Designing a minibinder for a peptidase C39 domain

The binder covers a largely hydrophobic surface on a peptidase C39 domain-containing protein from unclassified Chloroflexota. Strands make up the middle of this surface, with a helix and several loops around them. All structures and binding outcomes described here are computed predictions, not measurements.

Target sequence: MRALGTVRGLGTNPESAITGLESMGYHALWFENATLARLIDLLGHDWPVIVFLRAANLPHGRAGLHAVVLVEINDEQAICLDPSLDQPLTLELSTFLSAWRILGSQGLVVWVS

Starting binder sequence: MTKEEFKKLSIEEKFKLLKEGSKILEEKSGIELPPVIAAAIIIAAINSGNLKDLEDAVDYALKLAQ

Backbone model:
Amino acid sequence: MRALGTVRGLGTNPESAITGLESMGYHALWFENATLARLIDLLGHDWPVIVFLRAANLPHGRAGLHAVVLVEINDEQAICLDPSLDQPLTLELSTFLSAWRILGSQGLVVWVS
Amino acid sequence: MTKEEFKKLSIEEKFKLLKEGSKILEEKSGIELPPVIAAAIIIAAINSGNLKDLEDAVDYALKLAQ
């Protein structure tokens, strides 16, 4: 058996992220092949959504930015936060969707009961 | 800080709050968390309670995690 991710690679392996979150007492749900409408719906319920973006498609393509917290999305743009970066990541909607879709339109929802 | 207060923060204010919060959460938990996961946990905590400030939100998030 060969493991390609590490325990600390939560942003690169959704199953590890879910296990870690659940061990901390949180609920988590991973999804793929989602739509823009799904993201809008999730944000409308005020649940934090982690999305996975191809770093090469982003303005900071060499930053290795793959997982971010989506905080806003509308017809013009998506606003994402990654505390490891120096500033918020505001992406034109088309740029966001391209980077998101090439990685399978994946997301991770986190909530508490 | 309340869910409504968080929603009213500017993007820059949310970013700063989550950066500070993620550091505090890692220090108090003793667990090395990816900053994105810590941020999501802090937002989840803020959305679930009427909390006074960032430190309360971090403490609440840790209380849920035991």
């Amino acid at each position: 058996m060969r493991a390609l991710g590490t325990v600390r690679g939560l942003g690169t392996n959704p199953e590890s992220a879910i296990t870690g979150l659940e061990s901390m007492g949180y609920h988590a749900l991973w999804f793929e092949n989602a739509t823009l409408a799904r993201l809008i719906d999730l944000l409308g319920h005020d649940w934090p959504v982690i999305v996975f973006l191809r770093a090469a498609n982003l303005p900071h393509g060499r930053a290795g930015l793959h997982a971010v917290v989506l905080v806003e999305i509308n017809d013009e743009q998506a606003i994402c936060l990654d505390p490891s970066l120096d500033q918020p990541l505001t992406l034109e909607l088309s740029t966001f969707l391209s980077a998101w879709r090439i990685l399978g339109s994946q997301g991770l929802v986190v909530w508490v009961s | 800080m309340t869910k409504e207060e968080f929603k009213k923060l500017s993007i820059e204010e949310k970013f700063k709050l989550l950066k500070e919060g993620s550091k505090i959460l890692e220090e108090k938990s003793g667990i090395e968390l990816p900053p994105v996961i810590a941020a999501a946990i802090i937002i989840a905590a803020i959305n679930s309670g009427n909390l006074k400030d960032l430190e309360d939100a971090v403490d609440y998030a840790l209380k849920l995690a035991q």

The starting binder has 66 residues and four helices. Helix 3 lies across the target's strands, while helix 2 meets the target loop running from Asp82 to Pro88. Each design is made from the best one so far, the incumbent, and compared with it.

F15N gives a much better predicted binder and becomes the incumbent. In helix 2, Phe15 rests against the target's Leu81, Asp86, Gln87 and Pro88. Asn15 keeps most of these contacts and adds hydrogen bonds to the target backbone at Asp82, Leu85 and Gln87. A small amide probably suits this exposed backbone better than a ring with no polar groups. The pose also shifts, and the binder's Lys19 trades its backbone hydrogen bonds for a salt bridge with target Asp86.

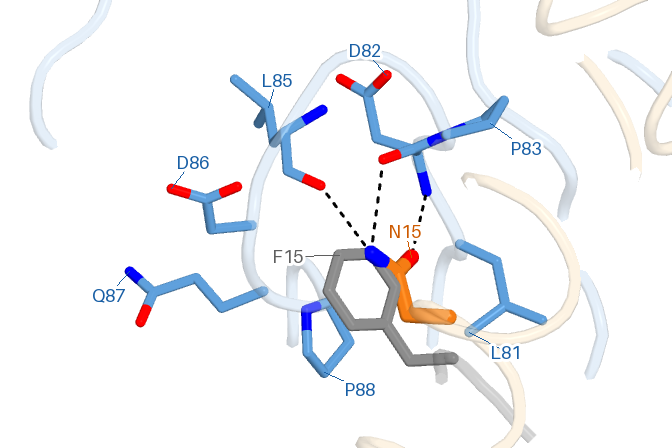
F15N, with the old side chain in gray, the new one in orange and target residues Leu81 to Pro88 in blue. Throughout, dashed lines are the polar contacts of just the one model drawn; some don't hold up in repeat predictions, and the text doesn't count them.

With L18A+I43V the design is a better predicted binder, and both changes join F15N in the incumbent. Ala18 in helix 2 touches target Leu81, as the leucine does. Val43 in helix 3 keeps target Pro48 and adds Val71, while the binder's Ala40 gains target Val69. Smaller side chains may let the helices settle closer, though neither change can be credited alone.

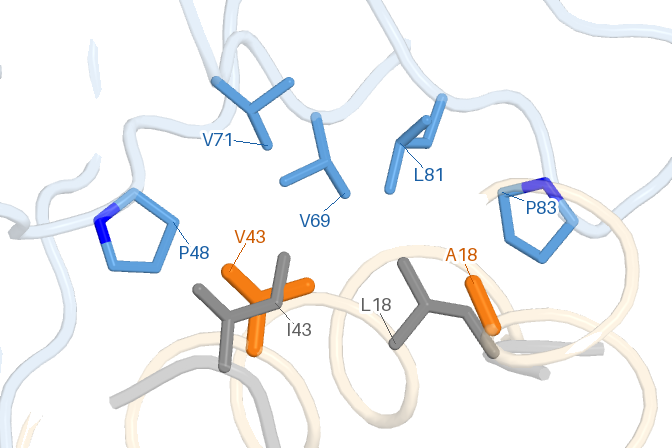
L18A+I43V beside target Pro48, Val71 and Leu81.

E32D+L64I is a much poorer predicted binder. The binder's loop residue 32 has no stable target contact in either form. In helix 4, Leu64 has none in the incumbent, whereas Ile64 reaches target Gly25, Tyr26 and Val112. Meanwhile the binder's Asn15 loses its hold on target Gln87. Contact at one edge may cost contact at another, but this design cannot separate the two changes.

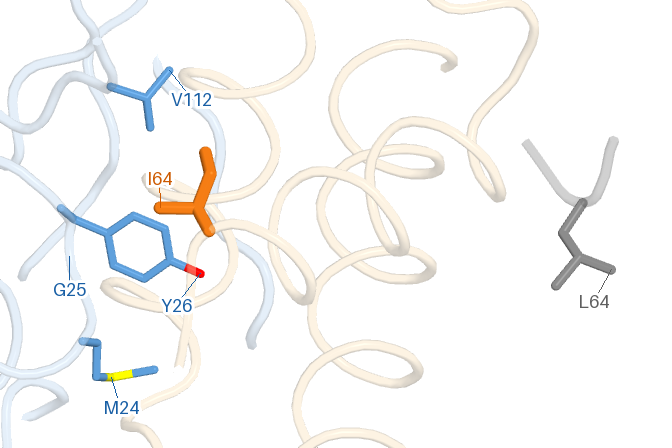
L64I near target Gly25, Tyr26 and Val112, with the old binder laid onto the new pose.

N15Y+E32D also yields a much poorer predicted binder. Tyr15 hydrogen-bonds to the same target backbone positions as Asn15 and adds contact with Asp86, while the binder's Asp32 stays off the target. Farther away, the binder's Asn50 loses contact with target Val112, and its Lys52 with Gly25 and Tyr26. The bulky ring could be disturbing the fit, but E32D could equally be responsible.

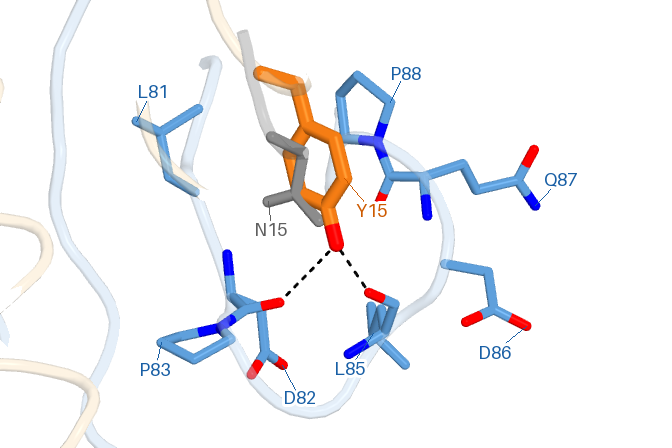
N15Y against target residues Leu81 to Pro88.

L64I alone makes a comparable predicted binder, so the incumbent stays. Neither leucine nor isoleucine holds a lasting contact with the target here. This suggests that the drop with E32D+L64I comes from E32D or from the pairing, although no contact of residue 32 explains it. It also leaves the tyrosine's part in N15Y+E32D uncertain.

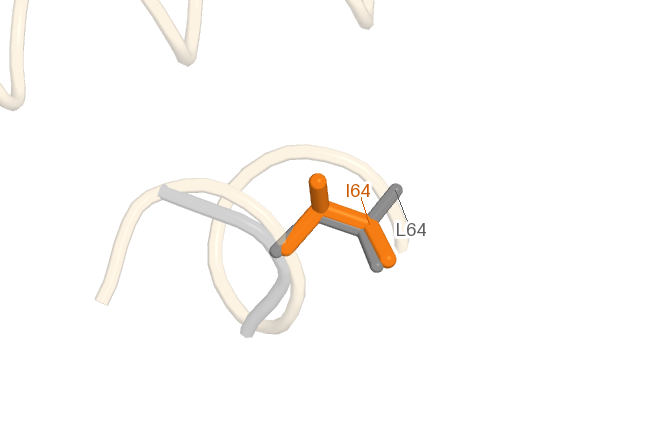
L64I, with no target residue near enough to draw.

The pair P34T+A39M produces a poorer predicted binder. The binder's Pro34, just before helix 3, grazes target Gly9 and Leu10, and threonine gives up that contact. Met39 keeps the alanine's contact with target Pro83 and extends to Leu81. The binder's Asn15 loses its hydrogen bonds to target Asp82 and Leu85, so methionine may be crowding that loop, though losing the rigid proline could also matter.

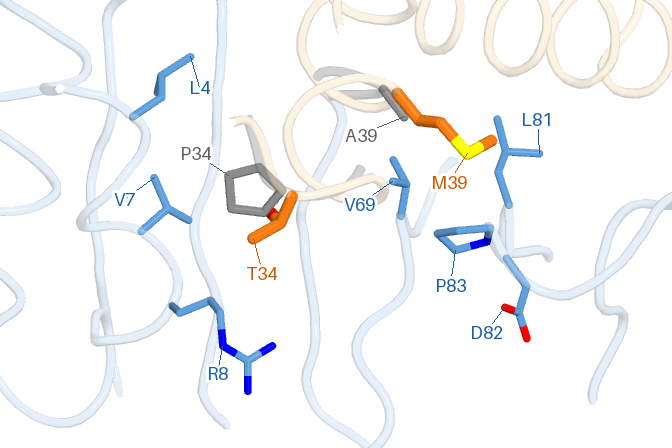
P34T+A39M with target Val7, Arg8, Leu81 and Pro83.

A design carrying K52P+L54Y is a much poorer predicted binder. The binder's loop residue Lys52 hydrogen-bonds to the backbone of target Gly25 and lies against Tyr26, which Leu54 of helix 4 also brushes. Neither replacement keeps a stable contact, and the binder's Ser48 and Asn50 leave target Val112. Proline cannot donate a hydrogen bond and restricts the loop's shape, a plausible cause that is not tested separately.

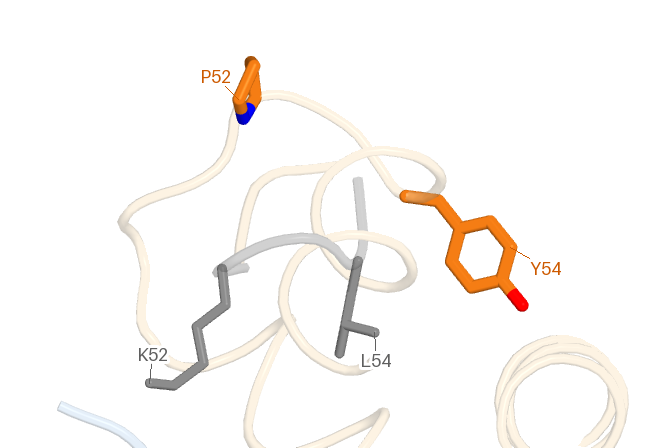
K52P+L54Y, with the old binder laid onto the new pose and no target residue near enough to draw.

E12R+I41V is about as good a predicted binder as the incumbent and is not kept. Glu12 in helix 2 only skims target Pro88, and arginine is similarly peripheral beside Asp86 and Pro88. In helix 3, Ile41 meets target Leu21, Met24 and Tyr26, of which valine retains only Tyr26. The binder's Leu25 picks up target Met24, perhaps making up for the shorter side chain.

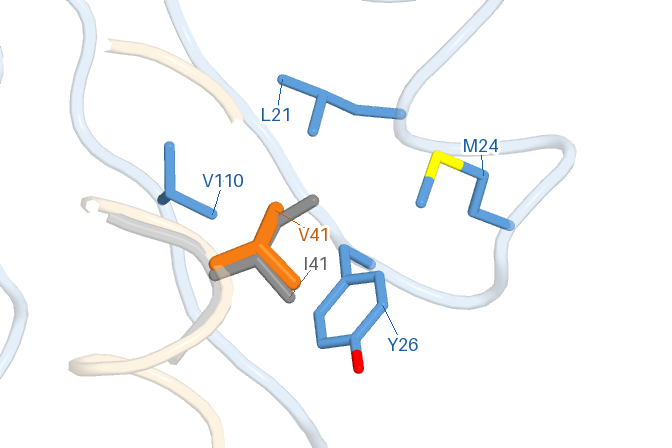
I41V among target Leu21, Met24, Tyr26 and Val110.

I11P leaves the design a poorer predicted binder. Both side chains touch target Ile79 and Pro88, so the local contacts do not explain the result. Proline may alter the start of helix 2 and thereby the binder's seating: its Ile41 loses target Met24, and its Ser48 and Asn50 lose Val112.

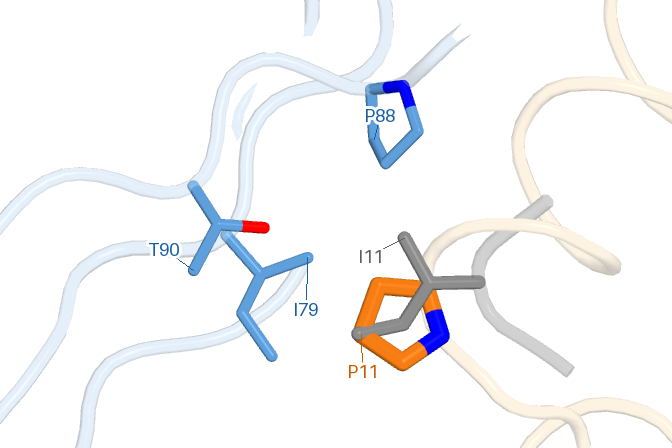
I11P next to target Ile79, Pro88 and Thr90.

N47R results in a much poorer predicted binder. Near the end of helix 3, Asn47 touches target Asp46 and hydrogen-bonds to its backbone. Arginine still touches Asp46 but bonds to the backbone of target Val71 instead. The binder's Lys3 loses contact with target Asp46, and its Ala44 with Val110. The short amide seems to fit this spot better than a long charged chain, despite the nearby acid.

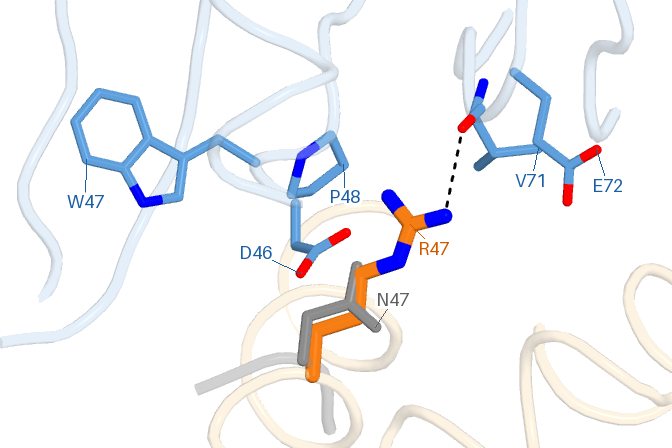
N47R with target Asp46, Pro48, Val71 and Glu72.

Together, V36D+A45M make a much poorer predicted binder. Val36 of helix 3 sits against target Ile50, Ala67 and Val68, and aspartate loses Val68. Farther along that helix, Ala45 has only slight contact with target Val112, while methionine engages both Val112 and Tyr26. Placing a charge against a hydrophobic patch is the likeliest cost, though the methionine may contribute.

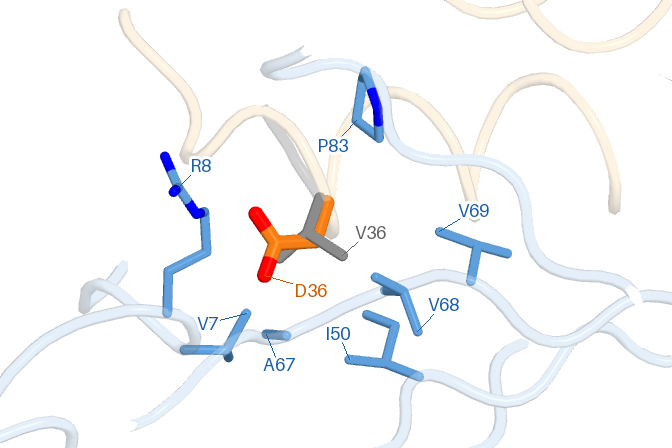
V36D facing target Ile50, Ala67 and Val68.

The change A65M gives a much poorer predicted binder. Ala65, at the end of helix 4, has no stable contact in the incumbent. Methionine lies against target Met24 and Tyr26, and its backbone hydrogen-bonds to that of Met24. However, the binder's Ile41 loses target Met24, and its Asn15 loses Gln87. Drawing helix 4 onto the target appears to displace more useful contacts.

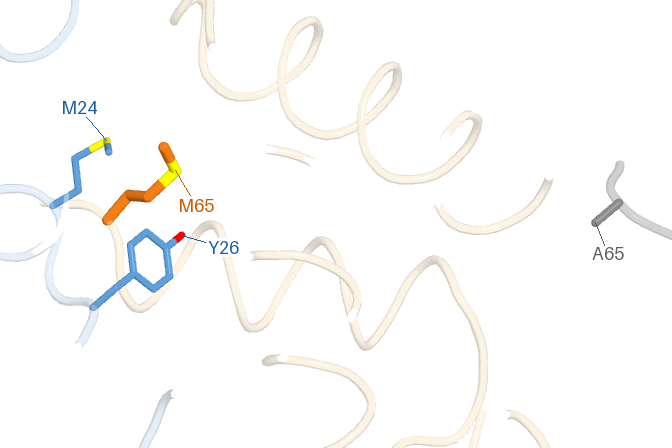
A65M beside target Met24 and Tyr26, with the old binder laid onto the new pose.

With K14Y, the result is a much poorer predicted binder. Lys14 in helix 2 leans on target Leu81, and tyrosine reaches Val71 as well. Its neighbor Asn15 loses hydrogen bonds to target Leu85 and Gln87, which suggests that making room for the ring moves helix 2 out of line with the target loop.

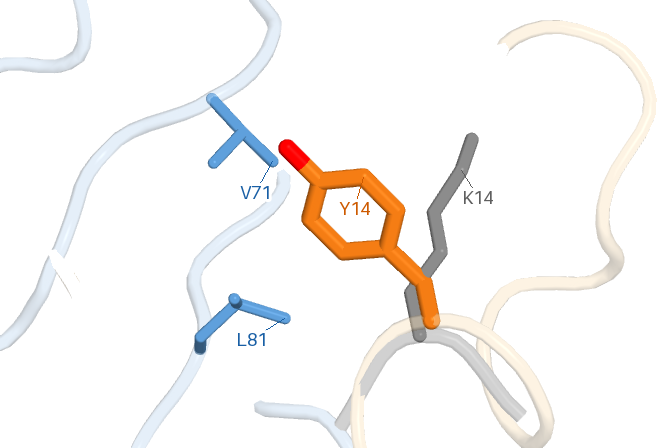
K14Y near target Val71 and Leu81.

S22M is likewise a much poorer predicted binder. Methionine turns the serine's glancing contact with target Pro83 into a fuller one. Yet the binder's Asn15 lets go of target Gln87, and its Ala44 of Trp111. There is probably little room for extra bulk on this face of helix 2.

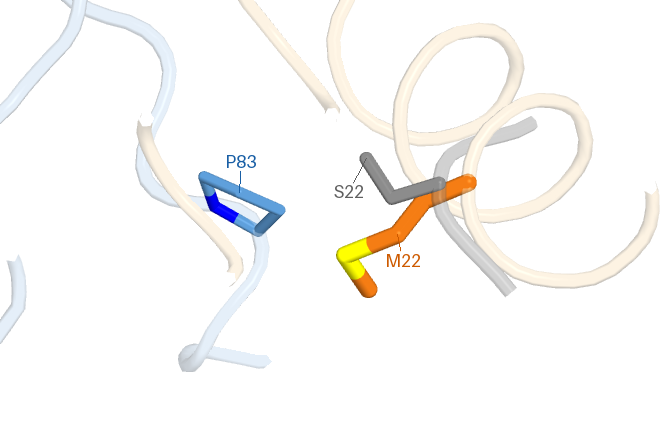
S22M beside target Pro83.

N15F+V43I, which restores two starting residues, makes a much poorer predicted binder. Phe15 lies along target Leu81 and Leu85 to Pro88 but forms none of the asparagine's hydrogen bonds. The binder's Ile43 keeps target Pro48 and exchanges Val71 for Leu81. The result agrees with the earlier gain from F15N alone, while the share due to position 43 remains unknown.

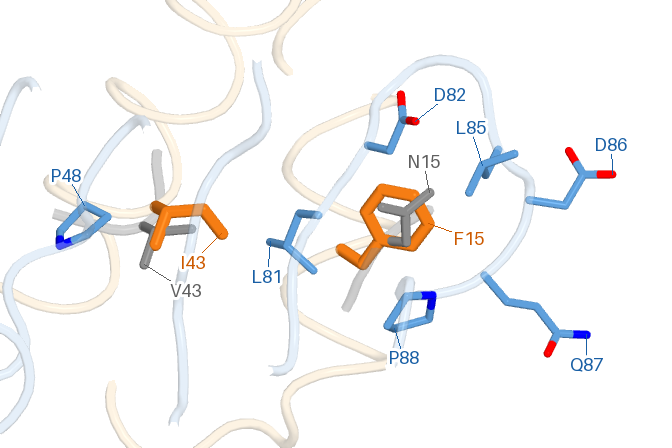
N15F+V43I with target Pro48, Leu81, Asp82 and Leu85 to Pro88.

Combining V36W+I37M gives a much poorer predicted binder. In helix 3, Trp36 keeps target Ile50 and Ala67 but loses Val68. Met37 retains the isoleucine's contacts with target Leu10 and Leu21 and adds Ala17. Tryptophan may be too large for the site that valine fills, but like aspartate it is tested only alongside another change.

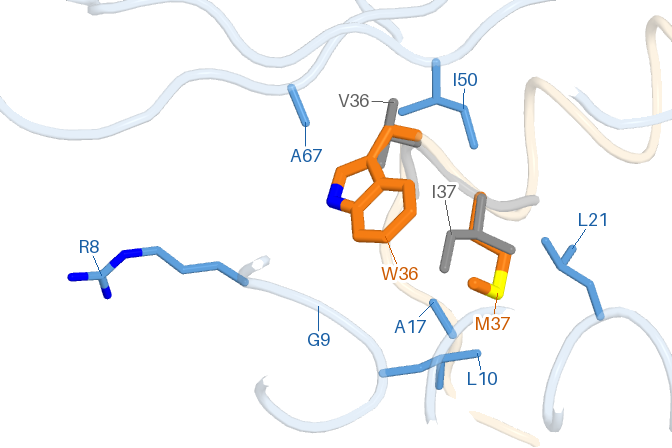
V36W+I37M among target Leu10, Ala17, Leu21, Ile50 and Ala67.

K19M+N47H comes out as a much poorer predicted binder. Met19 in helix 2 still touches target Pro83 but cannot form the lysine's salt bridge with Asp86. The binder's His47 preserves the asparagine's contact and backbone hydrogen bond with target Asp46. The missing salt bridge is the more evident explanation, although histidine cannot be ruled out.

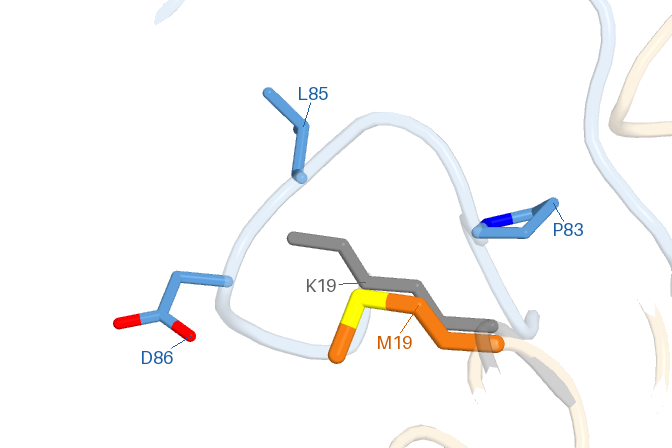
K19M near target Pro83, Leu85 and Asp86.

The best design overall carries F15N+L18A+I43V. It is a much better predicted binder than the start, and its interface is modelled with confidence.

Final binder sequence: MTKEEFKKLSIEEKNKLAKEGSKILEEKSGIELPPVIAAAIIVAAINSGNLKDLEDAVDYALKLAQ

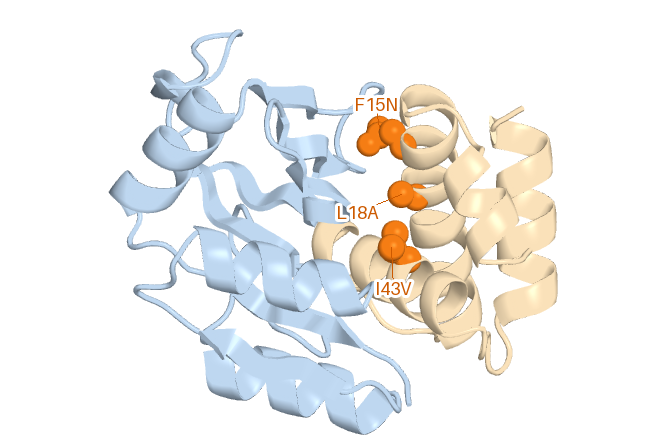
The final complex, with the target in pale blue, the binder in pale orange and side chains that differ from the start as orange spheres.

Against this target, the predictions favor a compact hydrophobic face on binder helix 3. Val36, Ala40, Val43 and Ala44 cover the target's strands and Pro48, and Ala39 meets target Pro83. The binder's Ile37 and Ile41 reach the target's helix, with valine apparently tolerated at 41. On helix 2, the clearest preference is for Asn15, a small polar side chain that bonds to the backbone of the target loop, flanked by hydrophobic Ile11 and small Ala18. At the rim, the favored binder keeps Lys19 for a salt bridge with target Asp86, and Asn47 and Lys52 for backbone hydrogen bonds to target Asp46 and Gly25.

The predictions disfavor added bulk at binder positions 14, 22 and 65, arginine at 47 and proline at 11. Paired changes argue less firmly against a charged or very large residue at 36, methionine at 39, proline at 52 and aspartate at 32. Extra contact from helix 4 repeatedly accompanies poorer predicted binders, so the predictions favor preserving the fit of helices 2 and 3 over widening the interface there.